The target was glutamyl-tRNA synthetase from Lactobacillaceae.

Target sequence: MYQLHVKTKTKELVLTREEAPALENLLDALKVQRIDIQRNESDSEKLQKDWMNALVDFALRFWGSNGLTKKDVLAGVSAVDGYNEIMAAVVATLGYDDNDDDEGDDPKE

Starting minibinder: SLREQRARELERARAALEELIAEADAYPRIVPKSDEEREKLRELRGALGRAIRATRELISLYERQTEDPREYFLARLRVAKALAEVRQAQRALQ

The two are predicted to dock like this:
Amino acid sequence: MYQLHVKTKTKELVLTREEAPALENLLDALKVQRIDIQRNESDSEKLQKDWMNALVDFALRFWGSNGLTKKDVLAGVSAVDGYNEIMAAVVATLGYDDNDDDEGDDPKE
Amino acid sequence: SLREQRARELERARAALEELIAEADAYPRIVPKSDEEREKLRELRGALGRAIRATRELISLYERQTEDPREYFLARLRVAKALAEVRQAQRALQ
């Protein structure tokens, strides 16, 4: 299950998704990856904005818009906790998630 | 410049690691009130351990001056995932 917390003018919404990522989500996640690589190869304000827009576009399709716009997501998703929630979904969509658990990343050890 | 950006990112990662370690050191002082709370604290400890490991891996990339931007992307994603898990475990204790 994937969650995204979005604060609106009236309340905090918790968007949820039970389904595994679909191919359309992979296309959005690959765009996030491509722009991130580009922004790490140059010092460009445009690439930073393009990257943030790609993250928001990913989130809106991944969780469904729920009547939210890109502006609503930019204003209502926290810069730390909400950002990390979106990135966690990107990890899962690209296939870099819990499949590495076989390496014994159990912290009790 | 790119070099200056990476230096700032390294300093932020080091600061984040110190905060995670401080939180992990504070965790053993909490005495669980029930078996349920004990399990939630165990999950938080696990999430903190993964976040510390992921952050150390990211720091290692910066310290080695890794050139492949894909490695930075993947390491930052793993840190973000681990931090989301820490936050989720913290919420479960509230």
């Amino acid at each position: 299950m994937y969650q995204l917390h979005v604060k609106t003018k009236t309340k905090e919404l918790v968007l949820t998704r039970e389904e595994a990522p679909a191919l359309e989500n992979l296309l959005d996640a690959l765009k996030v990856q491509r722009i991130d690589i580009q922004r790490n190869e140059s010092d460009s304000e445009k690439l930073q904005k393009d990257w943030m827009n790609a993250l928001v576009d990913f989130a809106l399709r991944f969780w469904g818009s729920n009547g939210l716009t890109k502006k609503d997501v930019l204003a209502g998703v926290s810069a730390v906790d909400g950002y990390n929630e979106i990135m966690a979904a990107v990890v899962a969509t690209l296939g870099y998630d819990d499949n590495d658990d076989d390496e014994g990343d159990d912290p009790k050890e | 410049s790119l070099r200056e950006q990476r230096a700032r990112e390294l300093e932020r990662a080091r600061a984040a690691l110190e905060e995670l370690i401080a939180e992990a050191d504070a965790y053993p002082r909490i005495v669980p009130k029930s078996d349920e709370e004990r399990e939630k604290l165990r999950e938080l400890r696990g999430a903190l351990g993964r976040a510390i490991r992921a952050t150390r891996e990211l720091i290692s990339l910066y310290e080695r001056q890794t050139e492949d931007p894909r490695e930075y992307f993947l390491a930052r994603l793993r840190v973000a995932k681990a931090l989301a898990e820490v936050r989720q475990a913290q919420r479960a204790l509230q």

All structures and effects reported here were computed predictions rather than measurements.

## Mutant 1

Glutamate in place of binder Ala47 and Ala80, with methionine in place of Arg53, was predicted to be very harmful relative to the starting design, the first reference. Ala80 had rested against target Asn84 and Met87, while the other two hardly engaged the target. The mutant could not be placed reliably. Crowding by a charged side chain at position 80 was a plausible cause, although that substitution was not isolated.

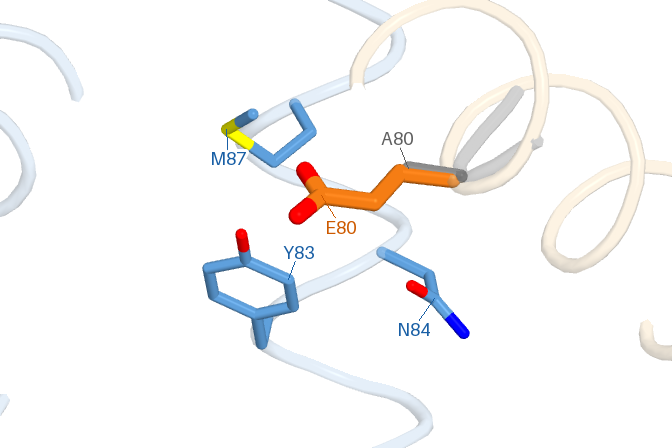
Glutamate in place of Ala80, overlaid on the reference pose near target Tyr83, Asn84 and Met87, with the old side chain gray, the new one orange and target residues blue. Throughout, dashed lines are the polar contacts of just the one model drawn; the text follows the consensus of the predictions, so the two can differ.

## Mutant 2

With aspartate in place of Arg53 and tryptophan in place of Phe73, the binder greatly underperformed in silico and had no dependable pose. Phe73 had fitted against target Gln33, Asp36 and Leu94, whereas Arg53 only grazed target Asp105. The larger ring may have fitted poorly, or the new aspartate may have been repelled by the target's acidic tail.

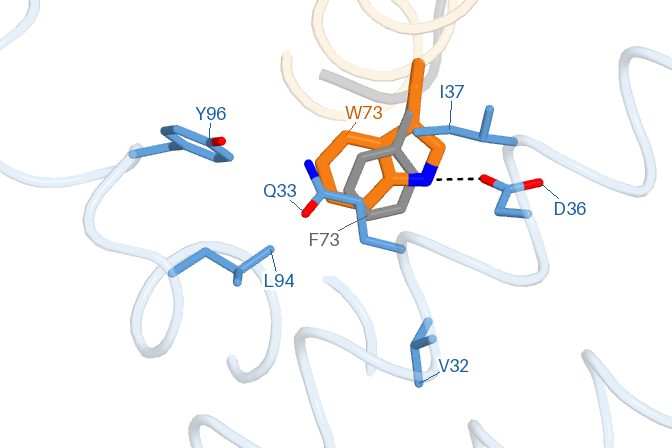
Tryptophan in place of Phe73, among target Gln33, Asp36, Ile37 and Leu94.

## Mutant 3

Asparagine in place of binder Lys81 was computed to be strongly unfavorable. The lysine had lain along target Ala88, Val91 and Asp97, and this substitution alone left the binding mode uncertain. Asparagine probably lacked the reach and positive charge suited to a nonpolar patch ending in an acid.

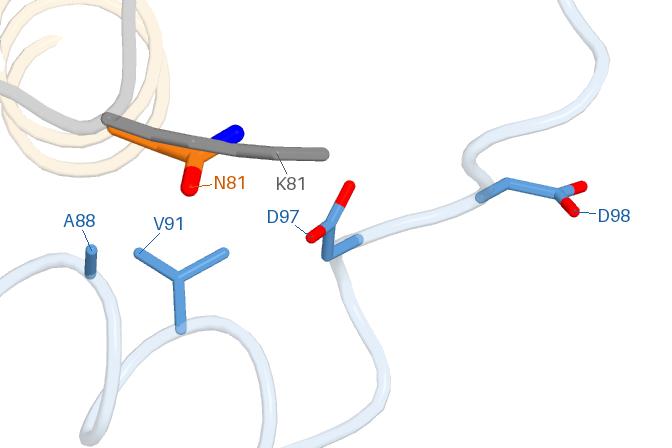
Asparagine in place of Lys81, near target Ala88, Val91 and Asp97.

## Mutant 4

Valine in place of both Arg70 and Arg87 in the binder's third helix was predicted to be very harmful. Arg70 had leaned on target Ile37, and Arg87 had formed a salt bridge with target Asp81. No convincing complex emerged. Loss of the charge pair or valine's modest helix propensity could have contributed.

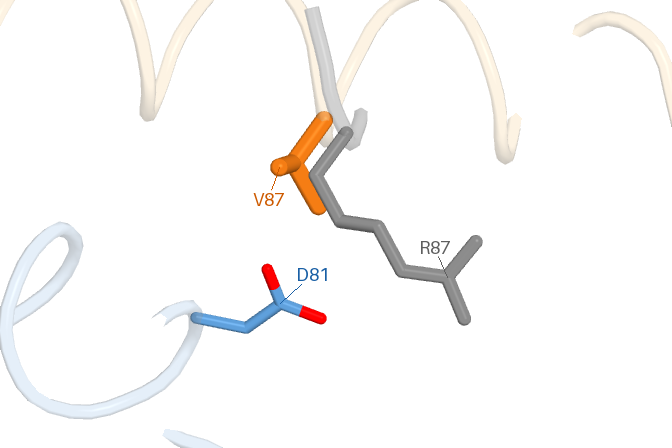
Valine in place of Arg87, beside target Asp81.

## Mutant 5

A binder with arginine in place of Gln5 and lysine in place of Glu43 outperformed the reference in silico, and both substitutions were carried forward. In the first helix, Gln5 had only brushed the target, whereas Arg5 hydrogen-bonded to the backbone of target Arg39 and Ser42, despite the like charge of Arg39. Binder position 43 made no steady contact before or after. The new bonds offered the more direct explanation, although both substitutions added positive charge against an acidic target.

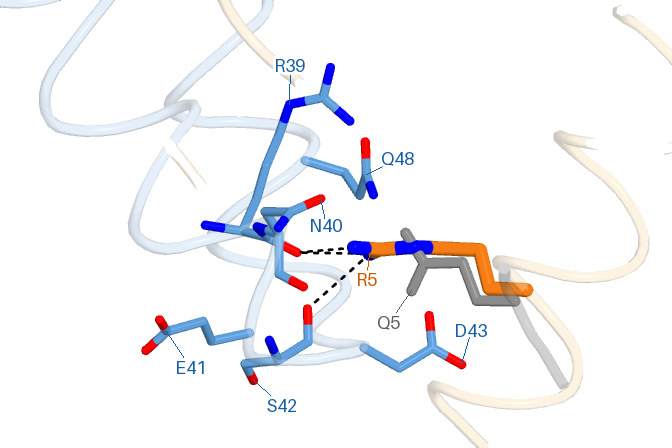
Arginine in place of Gln5, near target Arg39, Ser42 and Asp43.

## Mutant 6

Leucine in place of binder Arg5, isoleucine in place of Arg6 and methionine in place of Leu74 were together computed to be unfavorable. Met74 preserved the contact with target Tyr96, but positions 5 and 6 disengaged, and binder Leu2 and Pro69 lost contact with target Glu41. The nonpolar side chains could not replace the hydrogen bonds of Arg5, which likely contributed.

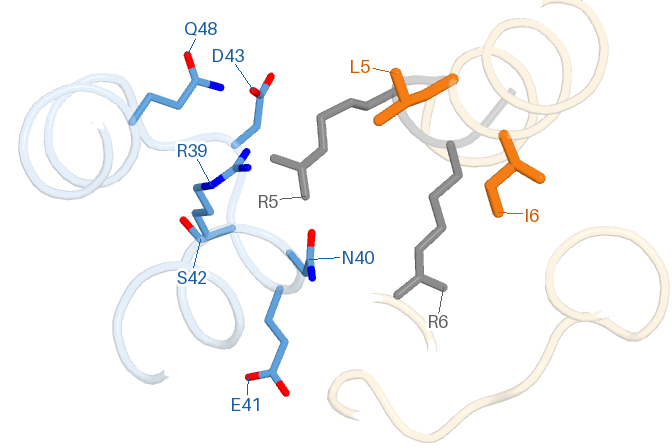
Leucine and isoleucine in place of Arg5 and Arg6, near target Arg39 through Asp43.

## Mutant 7

Alanine in place of binder Arg70 and arginine in place of Lys81 were predicted to be harmful as a pair. Position 70 skimmed target Ile37 either way. Arg81 retained contact with target Ala88 and Val91 and a salt bridge to Asp97, but no longer packed against that aspartate. These small differences did not clearly explain the decline.

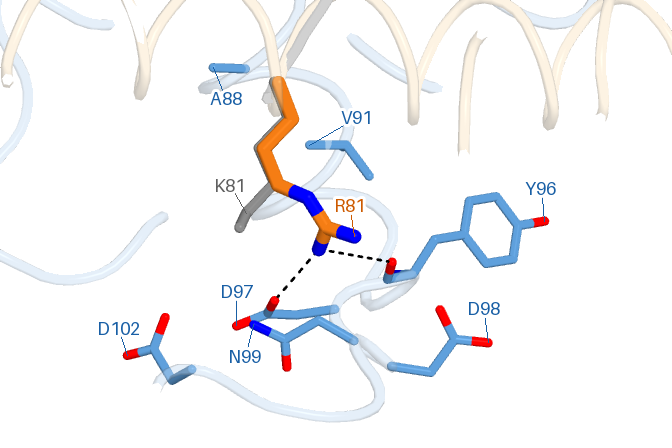
Arginine in place of Lys81, near target Ala88, Val91 and Asp97.

## Mutant 8

Asparagine in place of binder Leu83 was predicted to be harmless, but brought no gain and was not retained. Close contact with target Asn84 became glancing, suggesting that the leucine contributed little.

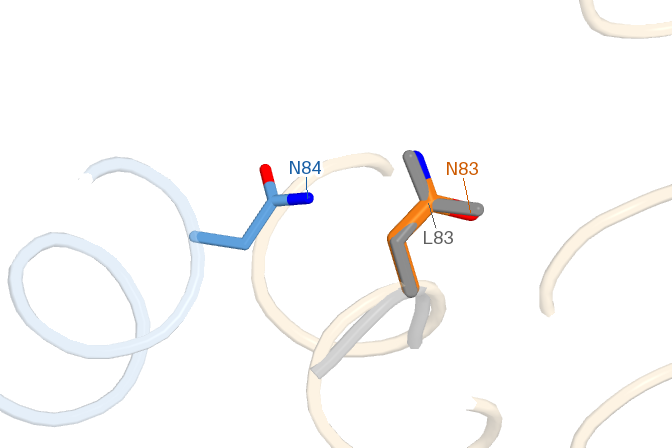
Asparagine in place of Leu83, beside target Asn84.

## Mutant 9

Alanine in place of binder Leu77 was computed to be favorable and entered the reference. From the third helix, the leucine had pressed against target Met87, Val90 and Val91, whereas alanine only lightly touched Met87 and Val91. Elsewhere, binder Phe73 reached target Met87, and binder Arg5 and Arg91 gained salt bridges to target Asp43 and Asp81, respectively, although binder Pro69 lost contact with target Glu41. The smaller side chain may have let the helix settle better against the target.

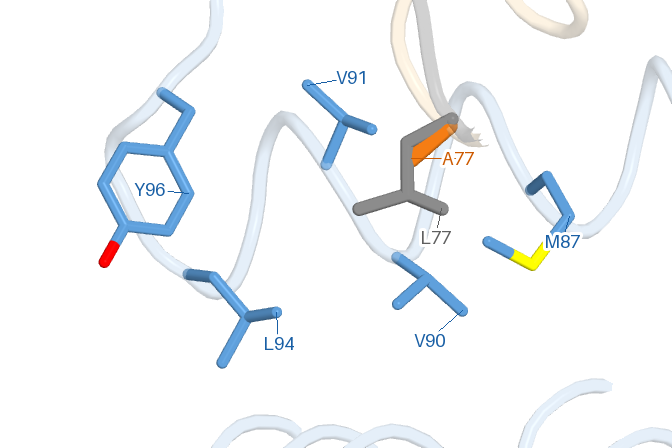
Alanine in place of Leu77, facing target Met87, Val90 and Val91.

## Mutant 10

With lysine in place of Glu19, glutamate in place of Ala80 and arginine in place of Lys81, the binder underperformed by a wide margin in silico, yielding no reliable complex. Glu19 had lacked a steady partner, Ala80 had adjoined target Asn84 and Met87, and Lys81 had paired with target Asp97. Both third-helix substitutions had appeared in earlier unfavorable mutants, so either or both could have been responsible.

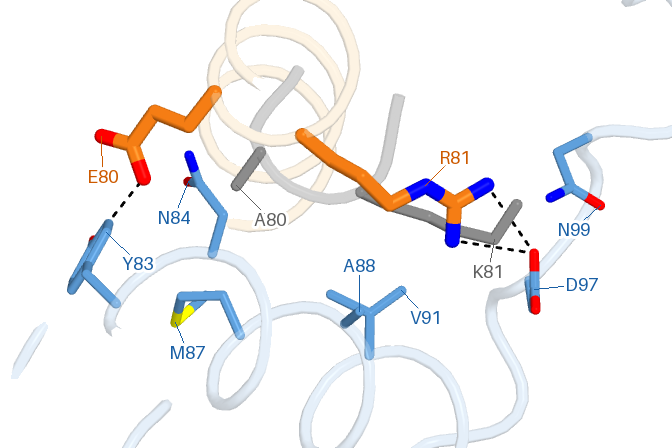
Glutamate and arginine in place of Ala80 and Lys81, near target Asn84, Met87 and Asp97.

## Mutant 11

Threonine in place of binder Glu67, glycine in place of Pro69 and aspartate in place of Arg76 were predicted to be helpful, and all three were kept. Pro69 had contacted target Ile37 from the start of the third helix. Glycine, which has the amide hydrogen that proline lacks, made a backbone hydrogen bond to target Glu41, a residue that Thr67 now grazed from the preceding loop. Position 76 traded a salt bridge with target Asp36 for a hydrogen bond to target Tyr83, leaving two acids close together. Binder Ser1 and Leu2 also engaged target Asp43, and binder Arg6 bonded to the backbone of target Asn40. No single substitution could be credited.

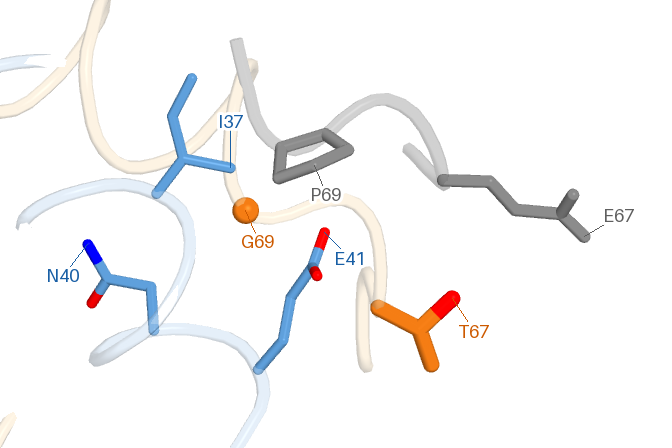
Threonine and glycine in place of Glu67 and Pro69, near target Ile37, Asn40 and Glu41.

## Mutant 12

Alanine in place of binder Ser60 was computed to be neutral, and the reference stood. Consistent with this, neither residue made steady contact with the target from this second-helix position.

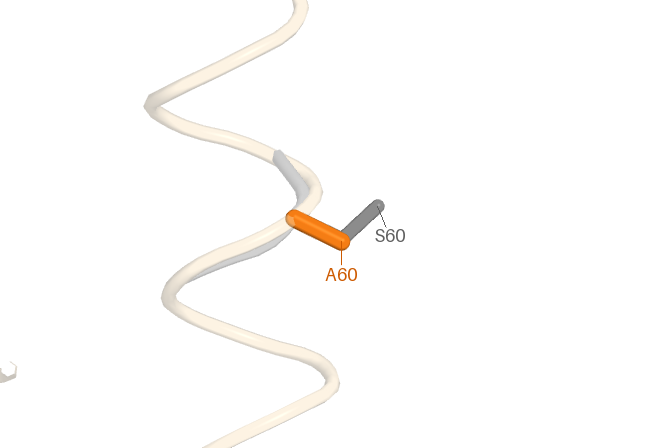
Alanine in place of Ser60, with no target residue close enough to draw.

## Mutant 13

Asparagine in place of binder Leu83, now on the updated reference, performed about equally in silico and was not adopted. Contact with target Asn84 again loosened at no apparent cost.

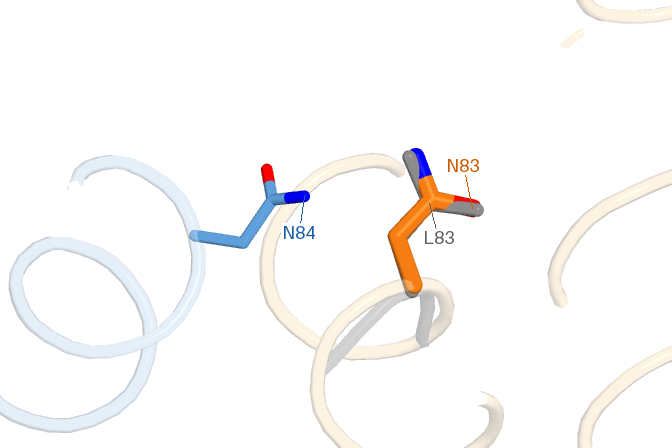
Asparagine in place of Leu83, next to target Asn84.

## Mutant 14

Arginine in place of binder Gly49 and isoleucine in place of Tyr72 were predicted to be harmless, leaving the reference unchanged. Arg49 gained contact with target Glu109, while Ile72 lay against target Asn40 as the tyrosine had. Binder Gly69 added a backbone hydrogen bond to Asn40, but binder Leu2 and Phe73 drew away from target Asp43 and Met87, respectively. Gains and losses may have cancelled.

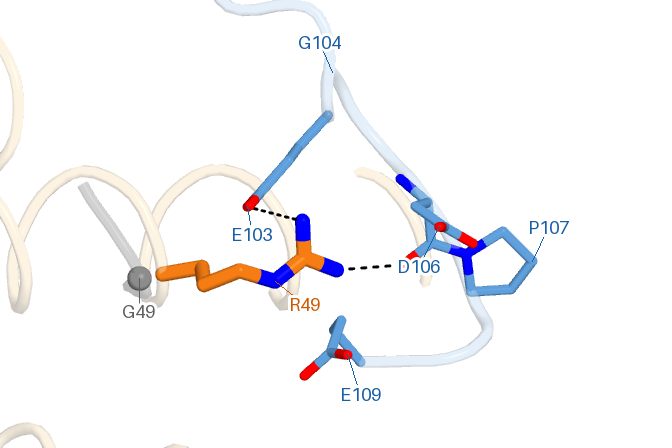
Arginine in place of Gly49, near target Glu103, Asp106 and Glu109.

## Mutant 15

A binder carrying glutamine in place of Arg5, phenylalanine in place of Arg87 and tyrosine in place of Arg91 underperformed in silico. The arginines' respective salt bridges to target Asp43, Asp81 and Glu85 all disappeared. Gln5 still bonded to the backbone of target Arg39, both rings rested on target His5, and binder Gln88 gained a hydrogen bond to Glu85. Such contacts apparently did not make up for the lost charge pairs.

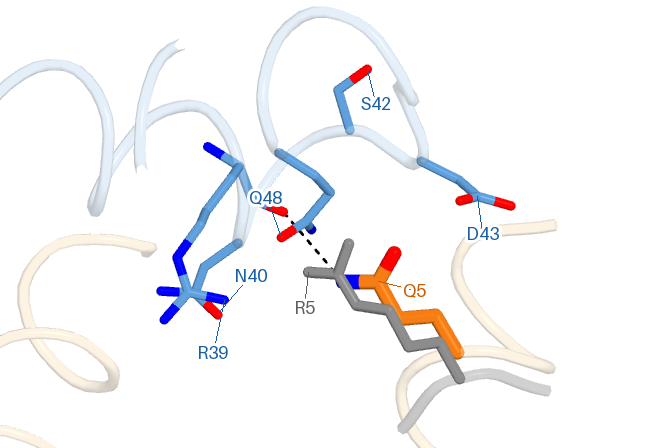
Glutamine in place of Arg5, near target Arg39, Ser42 and Asp43.

## Mutant 16

Aspartate in place of binder Ser1, with leucine in place of Arg6, was computed to be unfavorable. Position 1 kept its backbone hydrogen bond to target Asp43. Leu6 lost the arginine's bond to the backbone of target Asn40, although binder Gly69 gained a bond to that residue. The loss at position 6, or the added negative charge near Asp43, may have been responsible.

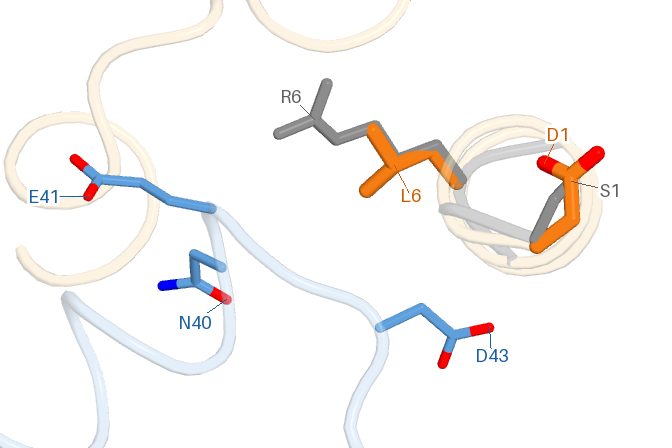
Aspartate and leucine in place of Ser1 and Arg6, near target Asn40, Glu41 and Asp43.

## Mutant 17

Glutamate in place of binder Arg56 and proline in place of Gly69 were jointly predicted to be harmful. Position 56 had no steady partner in either form. Proline contacted target Ile37 and Glu41 but forfeited the backbone hydrogen bond to Glu41, and binder Leu2 separated from target Ser42 and Asp43. This suggested a role for the free amide at position 69, without excluding an effect of the charge reversal.

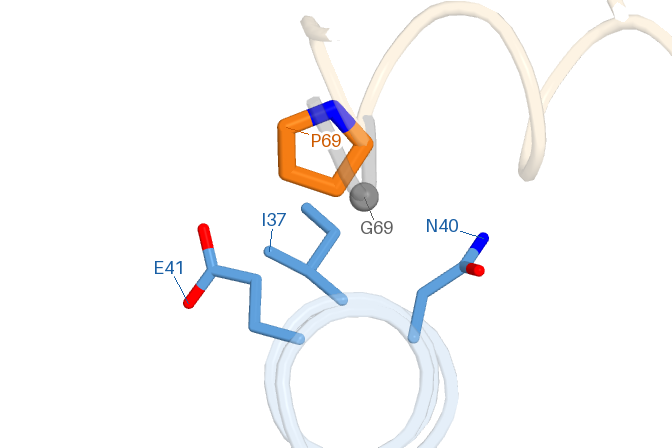
Proline in place of Gly69, near target Ile37, Asn40 and Glu41.

## Final design

Mutant 11 was the best overall and far outperformed the starting design in silico. Its accumulated substitutions gave it Arg5, Lys43, Thr67, Gly69, Asp76 and Ala77.

Final sequence: SLRERRARELERARAALEELIAEADAYPRIVPKSDEEREKLRKLRGALGRAIRATRELISLYERQTTDGREYFLADARVAKALAEVRQAQRALQ

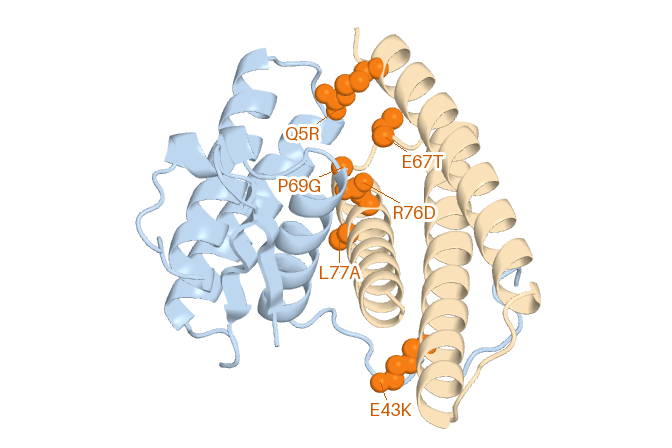
The final complex, with the target pale blue, the binder pale orange and side chains that differ from the start as orange spheres.

## Target preferences

The predictions favored an interface carried by the binder's third helix. Phe73 and Leu74 covered nonpolar surface around target Ile37, Leu94 and Tyr96, and small side chains at positions 77 and 80 faced target Met87. The long, positive side chains of binder Lys81, Arg87 and Arg91 paired with target Asp97, Asp81 and Glu85, respectively. At a second, polar site, target Arg39 through Asp43, the predictions favored hydrogen bonding from binder Arg5, Arg6 and the Gly69 backbone. Binder positions 49, 60, 72 and 83 tolerated the substitutions tried.

The clearest choices to avoid in the binder, each computed in isolation, were asparagine at position 81 and the bulkier leucine at 77. On the weaker evidence of combined substitutions, the predictions also disfavored glutamate at 80, tryptophan at 73, arginine at 81, proline at 69, and uncharged replacements for the arginines at 5, 6, 70, 87 and 91.